Designing a minibinder against a Fis family transcriptional regulator

A proline in a loop near the end of the target's chain marks one edge of a largely helical site. The target is a Fis family transcriptional regulator from Burkholderiaceae, and the binder has 94 residues.

Target sequence: MTRIEARNDARPSGLVKRSRNNKALFLPMKRAAADELVLPVRISFERIRQGKADRDATVCMAEILLLTGFLTESGFGRLDSIFLSDVEKRLLTELNRDSSGEWQLAARLVDDLGIVVNEYDRLVREARLQAIVEANESFSRLKPTQRTTLGT

Starting binder: SLEEFEALVDKVQELVAEGKLNFKELMALAKELLEVVESSDMPEKEKEDLEDRISDFYEKLKKKAERNEESGGASTDDLEIYILFFFYLVYKAQ

This is the structural model for those sequences.
């Protein structure tokens, strides 16, 4: 099986420039683009902080955690990989709880997710655009190719 | 080996495309991933850590599969999250 072909993702088109624009790939994205990426993440995290974690907010945190982990292993980022791995394990443990609808994550996990969100915020603003593009392409391969949003 | 890791990814993607992926199938794949890691050439420390992570992931899948059976298989909201973590573990193993 070859690589999954890229499709129209929910990401803003302004995040990725044409490859012929090599100089822009070595610079961080524009502030406005970074703001657009970070705002939904912080809204999702605020729901979690308020004890209103749900599937969408939890998926958002899982995606941010995995993206931050990937960028850290690629040589960007300041968080310890052992810390990130521990947050991953604790998030999965919370998902294993017998709960439905909205739930309250453990306070320590919420604090640590805040640290990850702040790191993601920094990475989006400070990492070269190329690194973010490559990370998003990797996320495209990690997600199921056909996600239907029927009934939402 | 790299070929074995790619085969696991392909298998997951095929099951997703066919609409056949569930917690039980993902458990079987996690067990296969563990076996591939156990036979790999990676450094012992790295291998042990990854084996522990995959084993922990497998046990979480087992609990989800058991709960899903008790609920008649209706809840699949968490499956996408577990698929994401499975692919991340495969990425880490490479």
């Amino acid at each position: 099986m070859t690589r999954i072909e890229a499709r129209n993702d929910a990401r803003p088109s302004g995040l990725v420039k044409r490859s012929r624009n090599n100089k822009a790939l070595f610079l961080p994205m524009k502030r406005a683009a970074a703001d657009e990426l970070v705002l939904p993440v912080r809204i999702s995290f605020e729901r979690i902080r308020q004890g209103k974690a749900d599937r969408d907010a939890t998926v958002c945190m899982a995606e941010i955690l995995l993206l931050t982990g990937f960028l850290t292993e690629s040589g960007f980022g300041r968080l310890d990989s052992i810390f990130l791995s521990d947050v991953e394990k604790r998030l999965l443990t919370e998902l294993n709880r017998d709960s439905s609808g909205e739930w309250q994550l453990a306070a320590r996990l919420v604090d640590d997710l805040g640290i990850v969100v702040n790191e993601y915020d920094r990475l989006v603003r400070e990492a070269r655009l190329q690194a973010i593009v490559e990370a998003n392409e990797s996320f495209s391969r990690l997600k199921p190719t056909q996600r239907t949003t029927l009934g939402t | 080996s790299l070929e074995e890791f790619e085969a696991l990814v392909d298998k997951v993607q095929e099951l997703v495309a066919e609409g056949k992926l569930n917690f039980k199938e993902l458990m079987a794949l996690a067990k296969e991933l563990l076996e591939v890691v156990e036979s790999s050439d990676m450094p012992e420390k790295e291998k042990e850590d990854l084996e522990d992570r995959i084993s922990d992931f497998y046990e979480k899948l087992k609990k989800k599969a058991e709960r899903n059976e008790e609920s008649g298989g209706a809840s699949t909201d968490d499956l996408e999250i577990y698929i994401l973590f499975f692919f991340y573990l495969v990425y880490k193993a490479q």

All structures and binding effects here come from computer modelling, not laboratory measurement. Edits are always to the binder, and each variant is built on and compared with the reference, the best design so far.

Variant 1. The edits are lysine 60 to proline, glutamate 80 to leucine, leucine 84 to alanine and phenylalanine 85 to arginine. Lys60 lies against target Leu92, Thr93 and Asn96, Glu80 pairs with target Arg55, and Leu84 and Phe85 share target Leu66. What follows? Prediction: the variant ranks lower, with no reliable pose. A proline within a helix and a charge among nonpolar residues are both plausible causes.

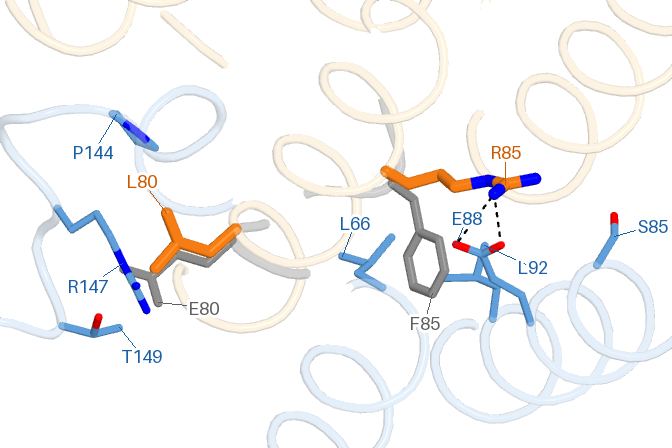
Phenylalanine 85 to arginine and glutamate 80 to leucine near target Leu66, Leu92 and Pro144, with old side chains gray, new ones orange and target residues blue. Dashes in these pictures mark polar contacts in a single prediction; the text follows the consensus of the predictions, so the two can differ.

Variant 2. Lys64 hydrogen-bonds to the backbone of target Leu95, and Tyr88 rests on target Leu66 and Glu88. How do lysine 64 to tyrosine and tyrosine 88 to threonine fare? Prediction: affinity decreases, and the binder's placement becomes uncertain. Threonine may be too short to cover Leu66, though either edit could be responsible.

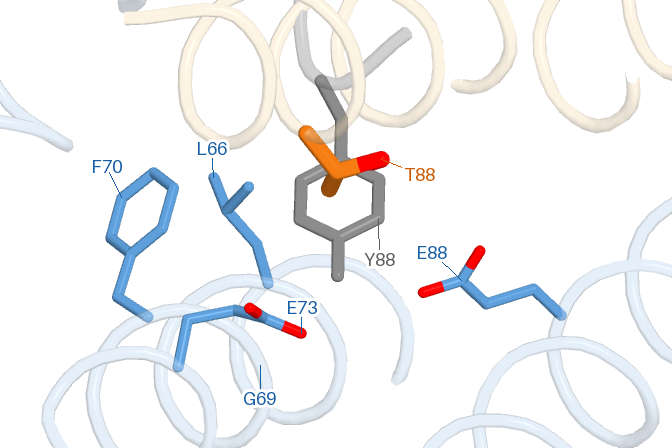
Tyrosine 88 to threonine, with target Leu66, Phe70 and Glu88.

Variant 3. Gln13 and Phe57 only graze the target, Arg53 bonds to target Ser85 and Glu88, and Tyr82 hydrogen-bonds to target Asn96. What comes of glutamine 13 to methionine, arginine 53 to valine, phenylalanine 57 to tryptophan and tyrosine 82 to phenylalanine? Prediction: the set is deleterious, leaving no dependable pose. Removing the polar groups of Arg53 and Tyr82 may contribute.

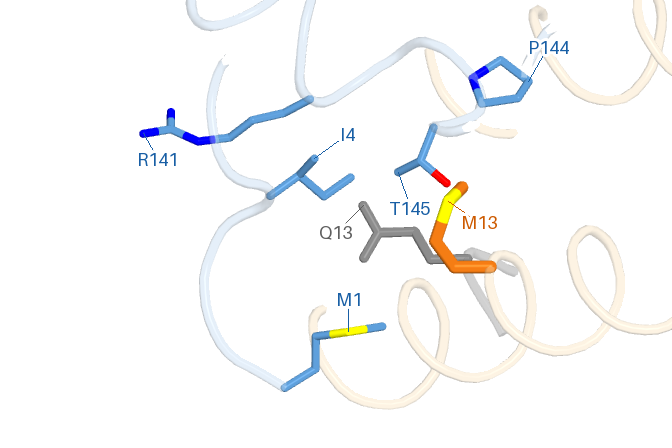
Glutamine 13 to methionine, overlaid on the earlier pose, near target Arg141 and Pro144.

Variant 4. Val16 touches target Pro144, while Phe85 nestles among target Ala62, Leu66, Glu88, Leu91 and Leu92. What do valine 16 to alanine and phenylalanine 85 to aspartate do? Prediction: the variant binds more weakly and cannot be placed with confidence. A carboxylate probably suits this greasy patch poorly, especially beside Glu88, but that edit is not isolated.

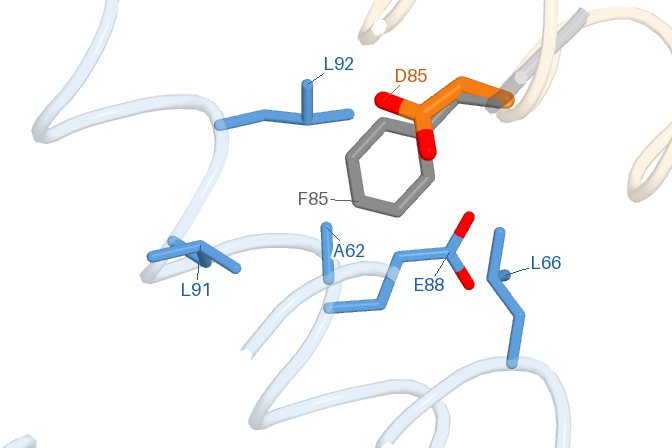
Phenylalanine 85 to aspartate, overlaid on the earlier pose, among target Ala62, Leu66 and Leu92.

Variant 5. The backbone of Asp77, in the binder's fourth helix, hydrogen-bonds to target Arg55. What is the effect of aspartate 77 to glutamine? Prediction: affinity increases, and this becomes the reference. Gln77 lies against Arg55, suggesting that a longer, neutral side chain fits here better than a short acid.

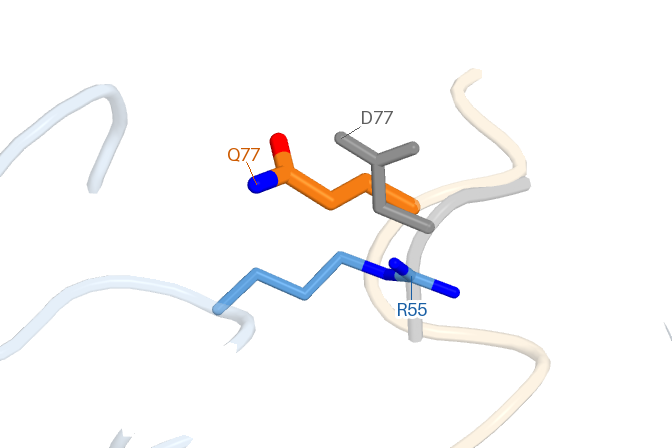
Aspartate 77 to glutamine, beside target Arg55.

Variant 6. Along the fourth helix, Glu80 now meets target Gln146, Ile81 target Val59 and Leu95, Leu84 target Phe139 and Lys143, and Phe87 target Leu142. How does the binder respond to glutamate 80 to asparagine, isoleucine 81 to valine, leucine 84 to methionine and phenylalanine 87 to lysine? Prediction: it binds far more tightly, and all four edits are carried forward. Asn80 touches Pro144, Val81 keeps Val59, and Met84 spans target Glu63, Leu66, Phe139 and Leu142. Lys87 still rests on Leu142 and adds hydrogen bonds to the target backbone at Arg141 and Lys143. Flexible methionine may fill the space better while lysine satisfies free carbonyls, but the credit cannot be divided.

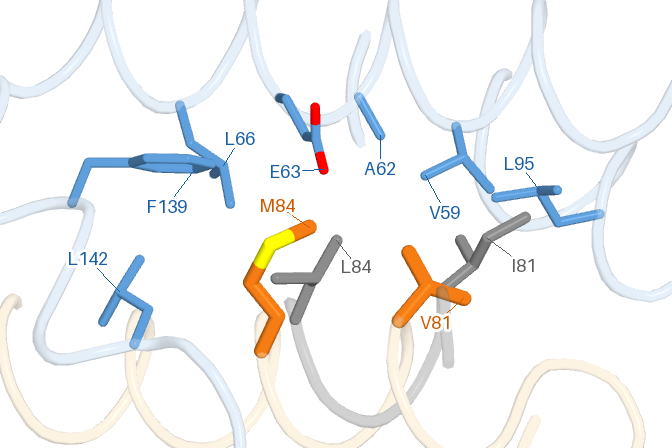
Leucine 84 to methionine and isoleucine 81 to valine, with target Val59, Leu66, Phe139 and Leu142.

Variant 7. In the third helix, Asp56 lies against target Lys89, and Lys63 just brushes target Asn96. Where do aspartate 56 to serine and lysine 63 to glutamate leave the design? Prediction: it is superior by the score and becomes the reference. Ser56 keeps the Lys89 contact, while Glu63 hydrogen-bonds to Asn96, as does the backbone of binder Lys60. Better polar pairing around Asn96 may explain the pair's gain.

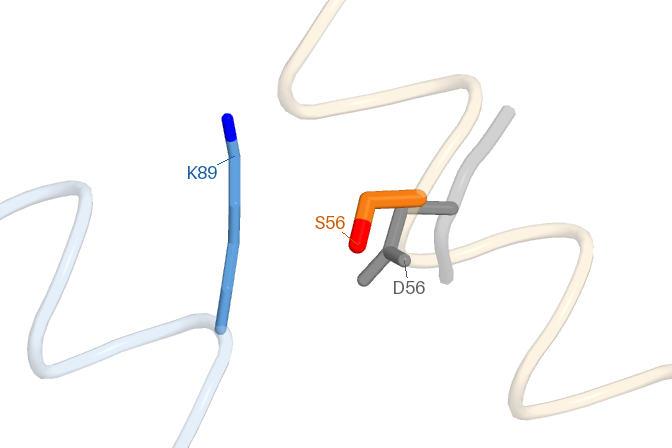
Aspartate 56 to serine, beside target Lys89.

Variant 8. Glu18 has no lasting target contact, and Tyr91 leans on target Phe70. What happens with glutamate 18 to serine and tyrosine 91 to lysine? Prediction: the variant ranks lower. Ser18 stays off the interface and Lys91 still reaches Phe70, but binder Tyr82 loses contacts with target Leu95 and Asn96. A ring may partner Phe70 better, although the edits are not separated.

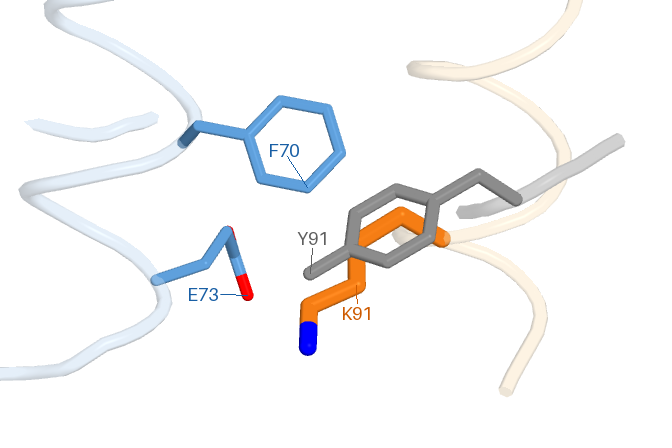
Tyrosine 91 to lysine, with target Phe70 and Glu73.

Variant 9. Asp78 holds target Arg55 by a salt bridge and a backbone hydrogen bond, yet sits near the like charge of target Asp98. How does aspartate 78 to glutamine compare? Prediction: the edit is neutral and is not kept. Gln78 retains the backbone bond, and the lost attraction and lost repulsion may cancel.

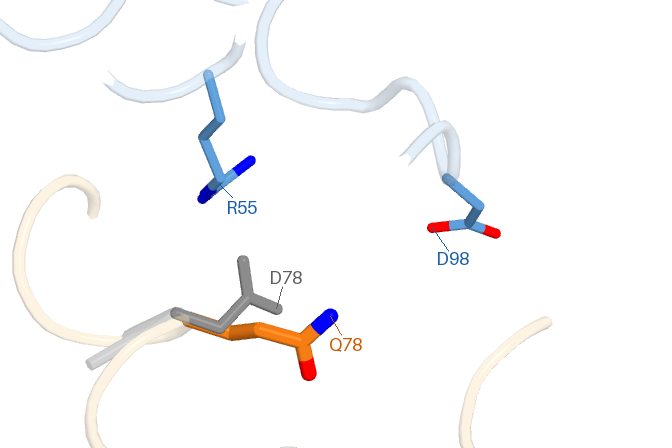
Aspartate 78 to glutamine, with target Arg55 and Asp98.

Variant 10. Ile83 sits against target Pro144. What does isoleucine 83 to valine change? Prediction: affinity stays about the same, so the reference stands. Val83 also reaches the proline, suggesting that the extra carbon adds little.

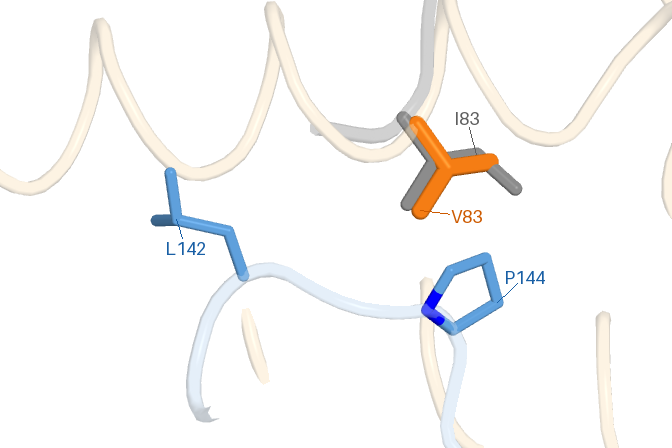
Isoleucine 83 to valine, near target Leu142 and Pro144.

Variant 11. Ser56 touches target Lys89, and Ile83 target Pro144. What results from serine 56 to asparagine with isoleucine 83 to aspartate? Prediction: the pair is strongly deleterious, and no trustworthy pose emerges. Since valine is tolerated at 83, a charge against the proline ring is a reasonable suspect, but Asn56 may share the blame.

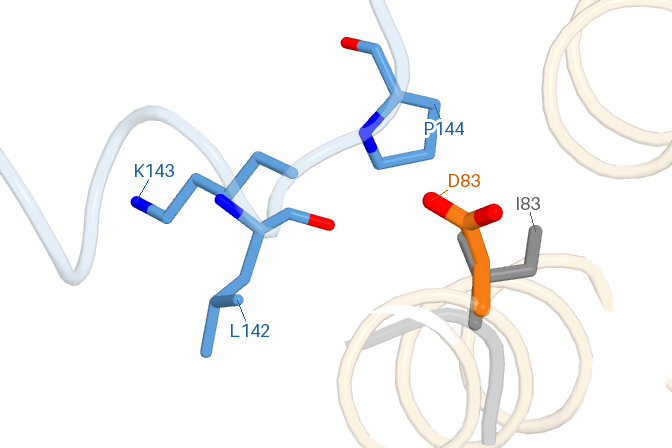
Isoleucine 83 to aspartate, near target Leu142, Lys143 and Pro144.

Variant 12. Lys64 runs along target Asn96 and forms a salt bridge with target Asp98. How does lysine 64 to alanine fare? Prediction: affinity decreases sharply. Ala64 hardly reaches Asn96, the bridge is gone, and binder Tyr82 loses its hold on target Leu95. Both the length and the charge of lysine appear to matter.

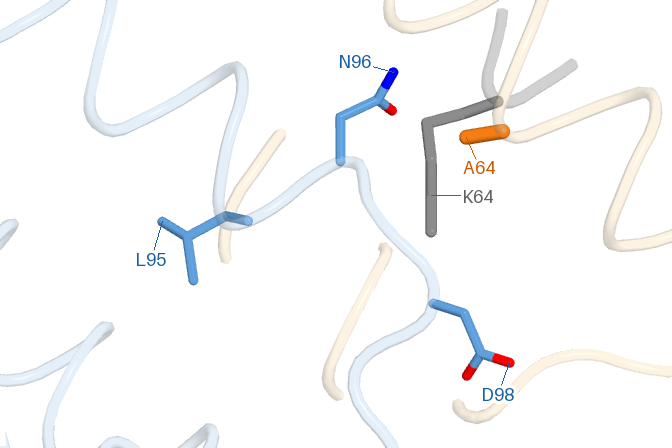
Lysine 64 to alanine, with target Leu95, Asn96 and Asp98.

Variant 13. Glu35, in the second helix, makes no persistent target contact. What follows from glutamate 35 to alanine? Prediction: the variant is far inferior by the score and lacks a reliable pose. Interface contacts do not explain this.

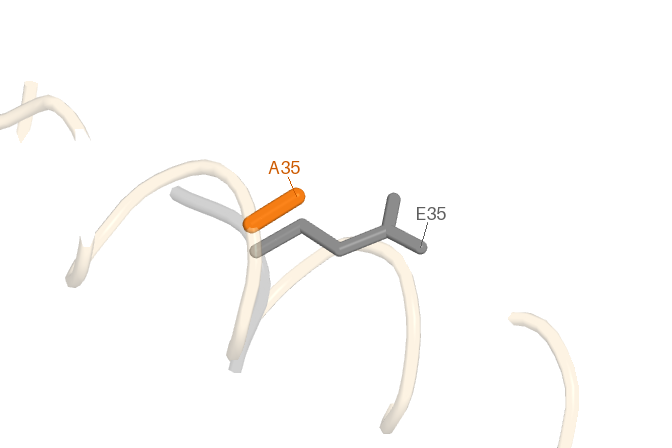
Glutamate 35 to alanine, overlaid on the earlier pose, with no target residue close enough to draw.

Variant 14. Asp78 pairs with target Arg55, and Leu89 skims target Glu88. What if aspartate 78 to glutamine is combined with leucine 89 to tyrosine? Prediction: the variant binds much more weakly. Tyr89 hydrogen-bonds to Glu88 and Gln78 to the backbone of target Leu95, but the binder shifts, drawing its Phe57 and Lys60 off target Leu92. Gln78 alone is neutral, which points to the bulky tyrosine or to the combination.

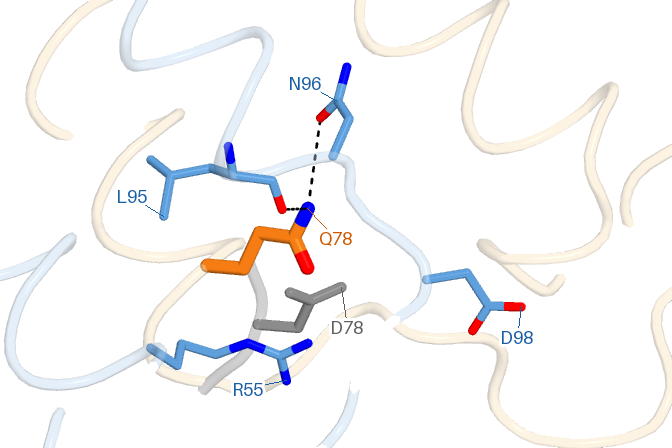
Aspartate 78 to glutamine, with target Arg55, Leu95 and Asp98.

Variant 15. Ala17, in the first helix, has no stable target contact. What does alanine 17 to phenylalanine bring? Prediction: the variant ranks far lower. The ring reaches target Thr145, Gln146 and Arg147, while binder Tyr82 loses its packing on target Leu95, and Met84 on target Lys143. Bulk at the rim may disturb the central contacts.

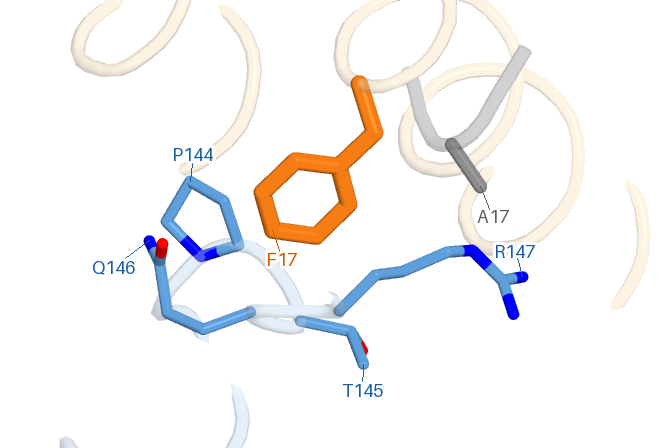
Alanine 17 to phenylalanine, with the old binder overlaid on the new pose, near target Thr145, Gln146 and Arg147.

Variant 16. Lys60 stretches across target Leu92, Thr93 and Asn96. What is the effect of lysine 60 to aspartate? Prediction: affinity decreases. Asp60 keeps only the backbone hydrogen bond to Asn96, probably because it lacks the long carbon chain that covers this surface.

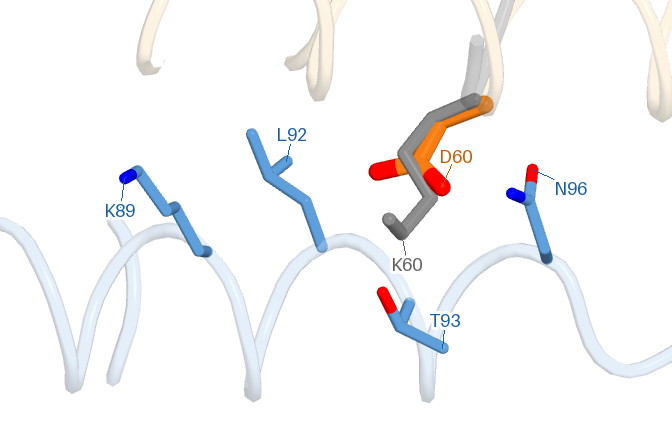
Lysine 60 to aspartate, with target Leu92, Thr93 and Asn96.

Variant 17. Lys60 covers that same surface, while Ser75, in a loop, has no regular target partner. How do lysine 60 to threonine and serine 75 to aspartate perform? Prediction: together they are strongly deleterious. Thr60 keeps target Leu92 and Asn96 but misses Thr93, and Asp75 finds no partner. Shortening position 60 may again cost something, but the contacts do not explain so large a drop.

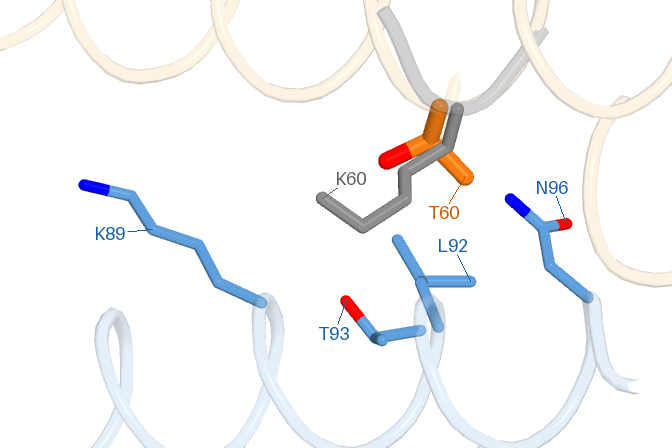
Lysine 60 to threonine, with target Leu92, Thr93 and Asn96.

Variant 18. Arg67 bonds to the backbone of target Asn96 and pairs with target Asp98, while Phe85 sits among target Ala62, Leu66, Glu88 and Leu92. What comes of arginine 67 to glutamate and phenylalanine 85 to leucine? Prediction: the variant binds far more weakly, with its position unresolved. Glu67 could repel Asp98, and leucine could underfill the patch; either might suffice.

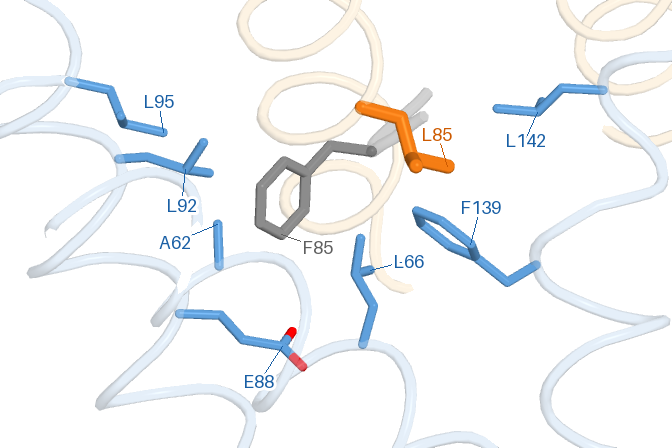
Phenylalanine 85 to leucine, among target Ala62, Leu66 and Leu92.

The best design is variant 7, which also carries the edits of variants 5 and 6. It ranks far higher than the start, and its interface is modelled with confidence.

Final binder: SLEEFEALVDKVQELVAEGKLNFKELMALAKELLEVVESSDMPEKEKEDLEDRISSFYEKLKEKAERNEESGGASTQDLNVYIMFFKYLVYKAQ

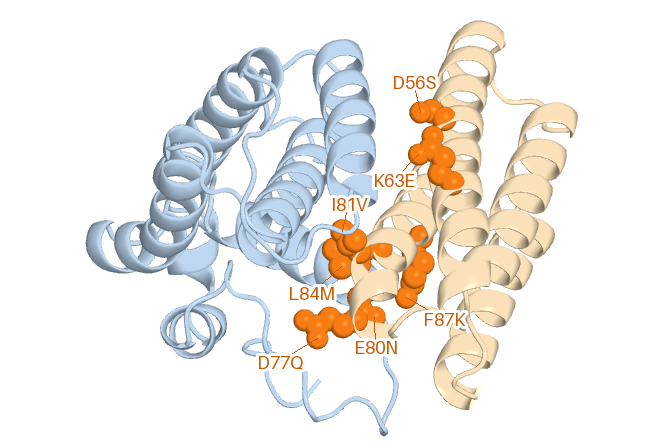
The final complex, with the target pale blue, the binder pale orange and side chains that differ from the start as orange spheres.

The predictions favor a fourth helix that covers the target's nonpolar surface: Val81 on Val59, Tyr82 on Leu92 and Leu95, Met84, Phe85 and Tyr88 around Leu66, and Tyr91 on Phe70. Target Pro144 accepts isoleucine or valine at binder position 83, and the nearby target backbone offers hydrogen bonds to Lys87. At the polar edge, they favor long, positive side chains at binder positions 60, 64 and 67, beside target Asn96 and Asp98, with Glu63 bonding to Asn96 and glutamine at 77. The support is most direct for Lys60, Lys64 and Gln77, where single edits isolate the effect.

The predictions argue against shortening Lys60 or Lys64, placing a large ring at 17, or swapping Glu35 for alanine. Less certainly, because other edits come with them, they disfavor an acid at 67 or 83, tyrosine at 89, and any of the replacements tried for Phe85.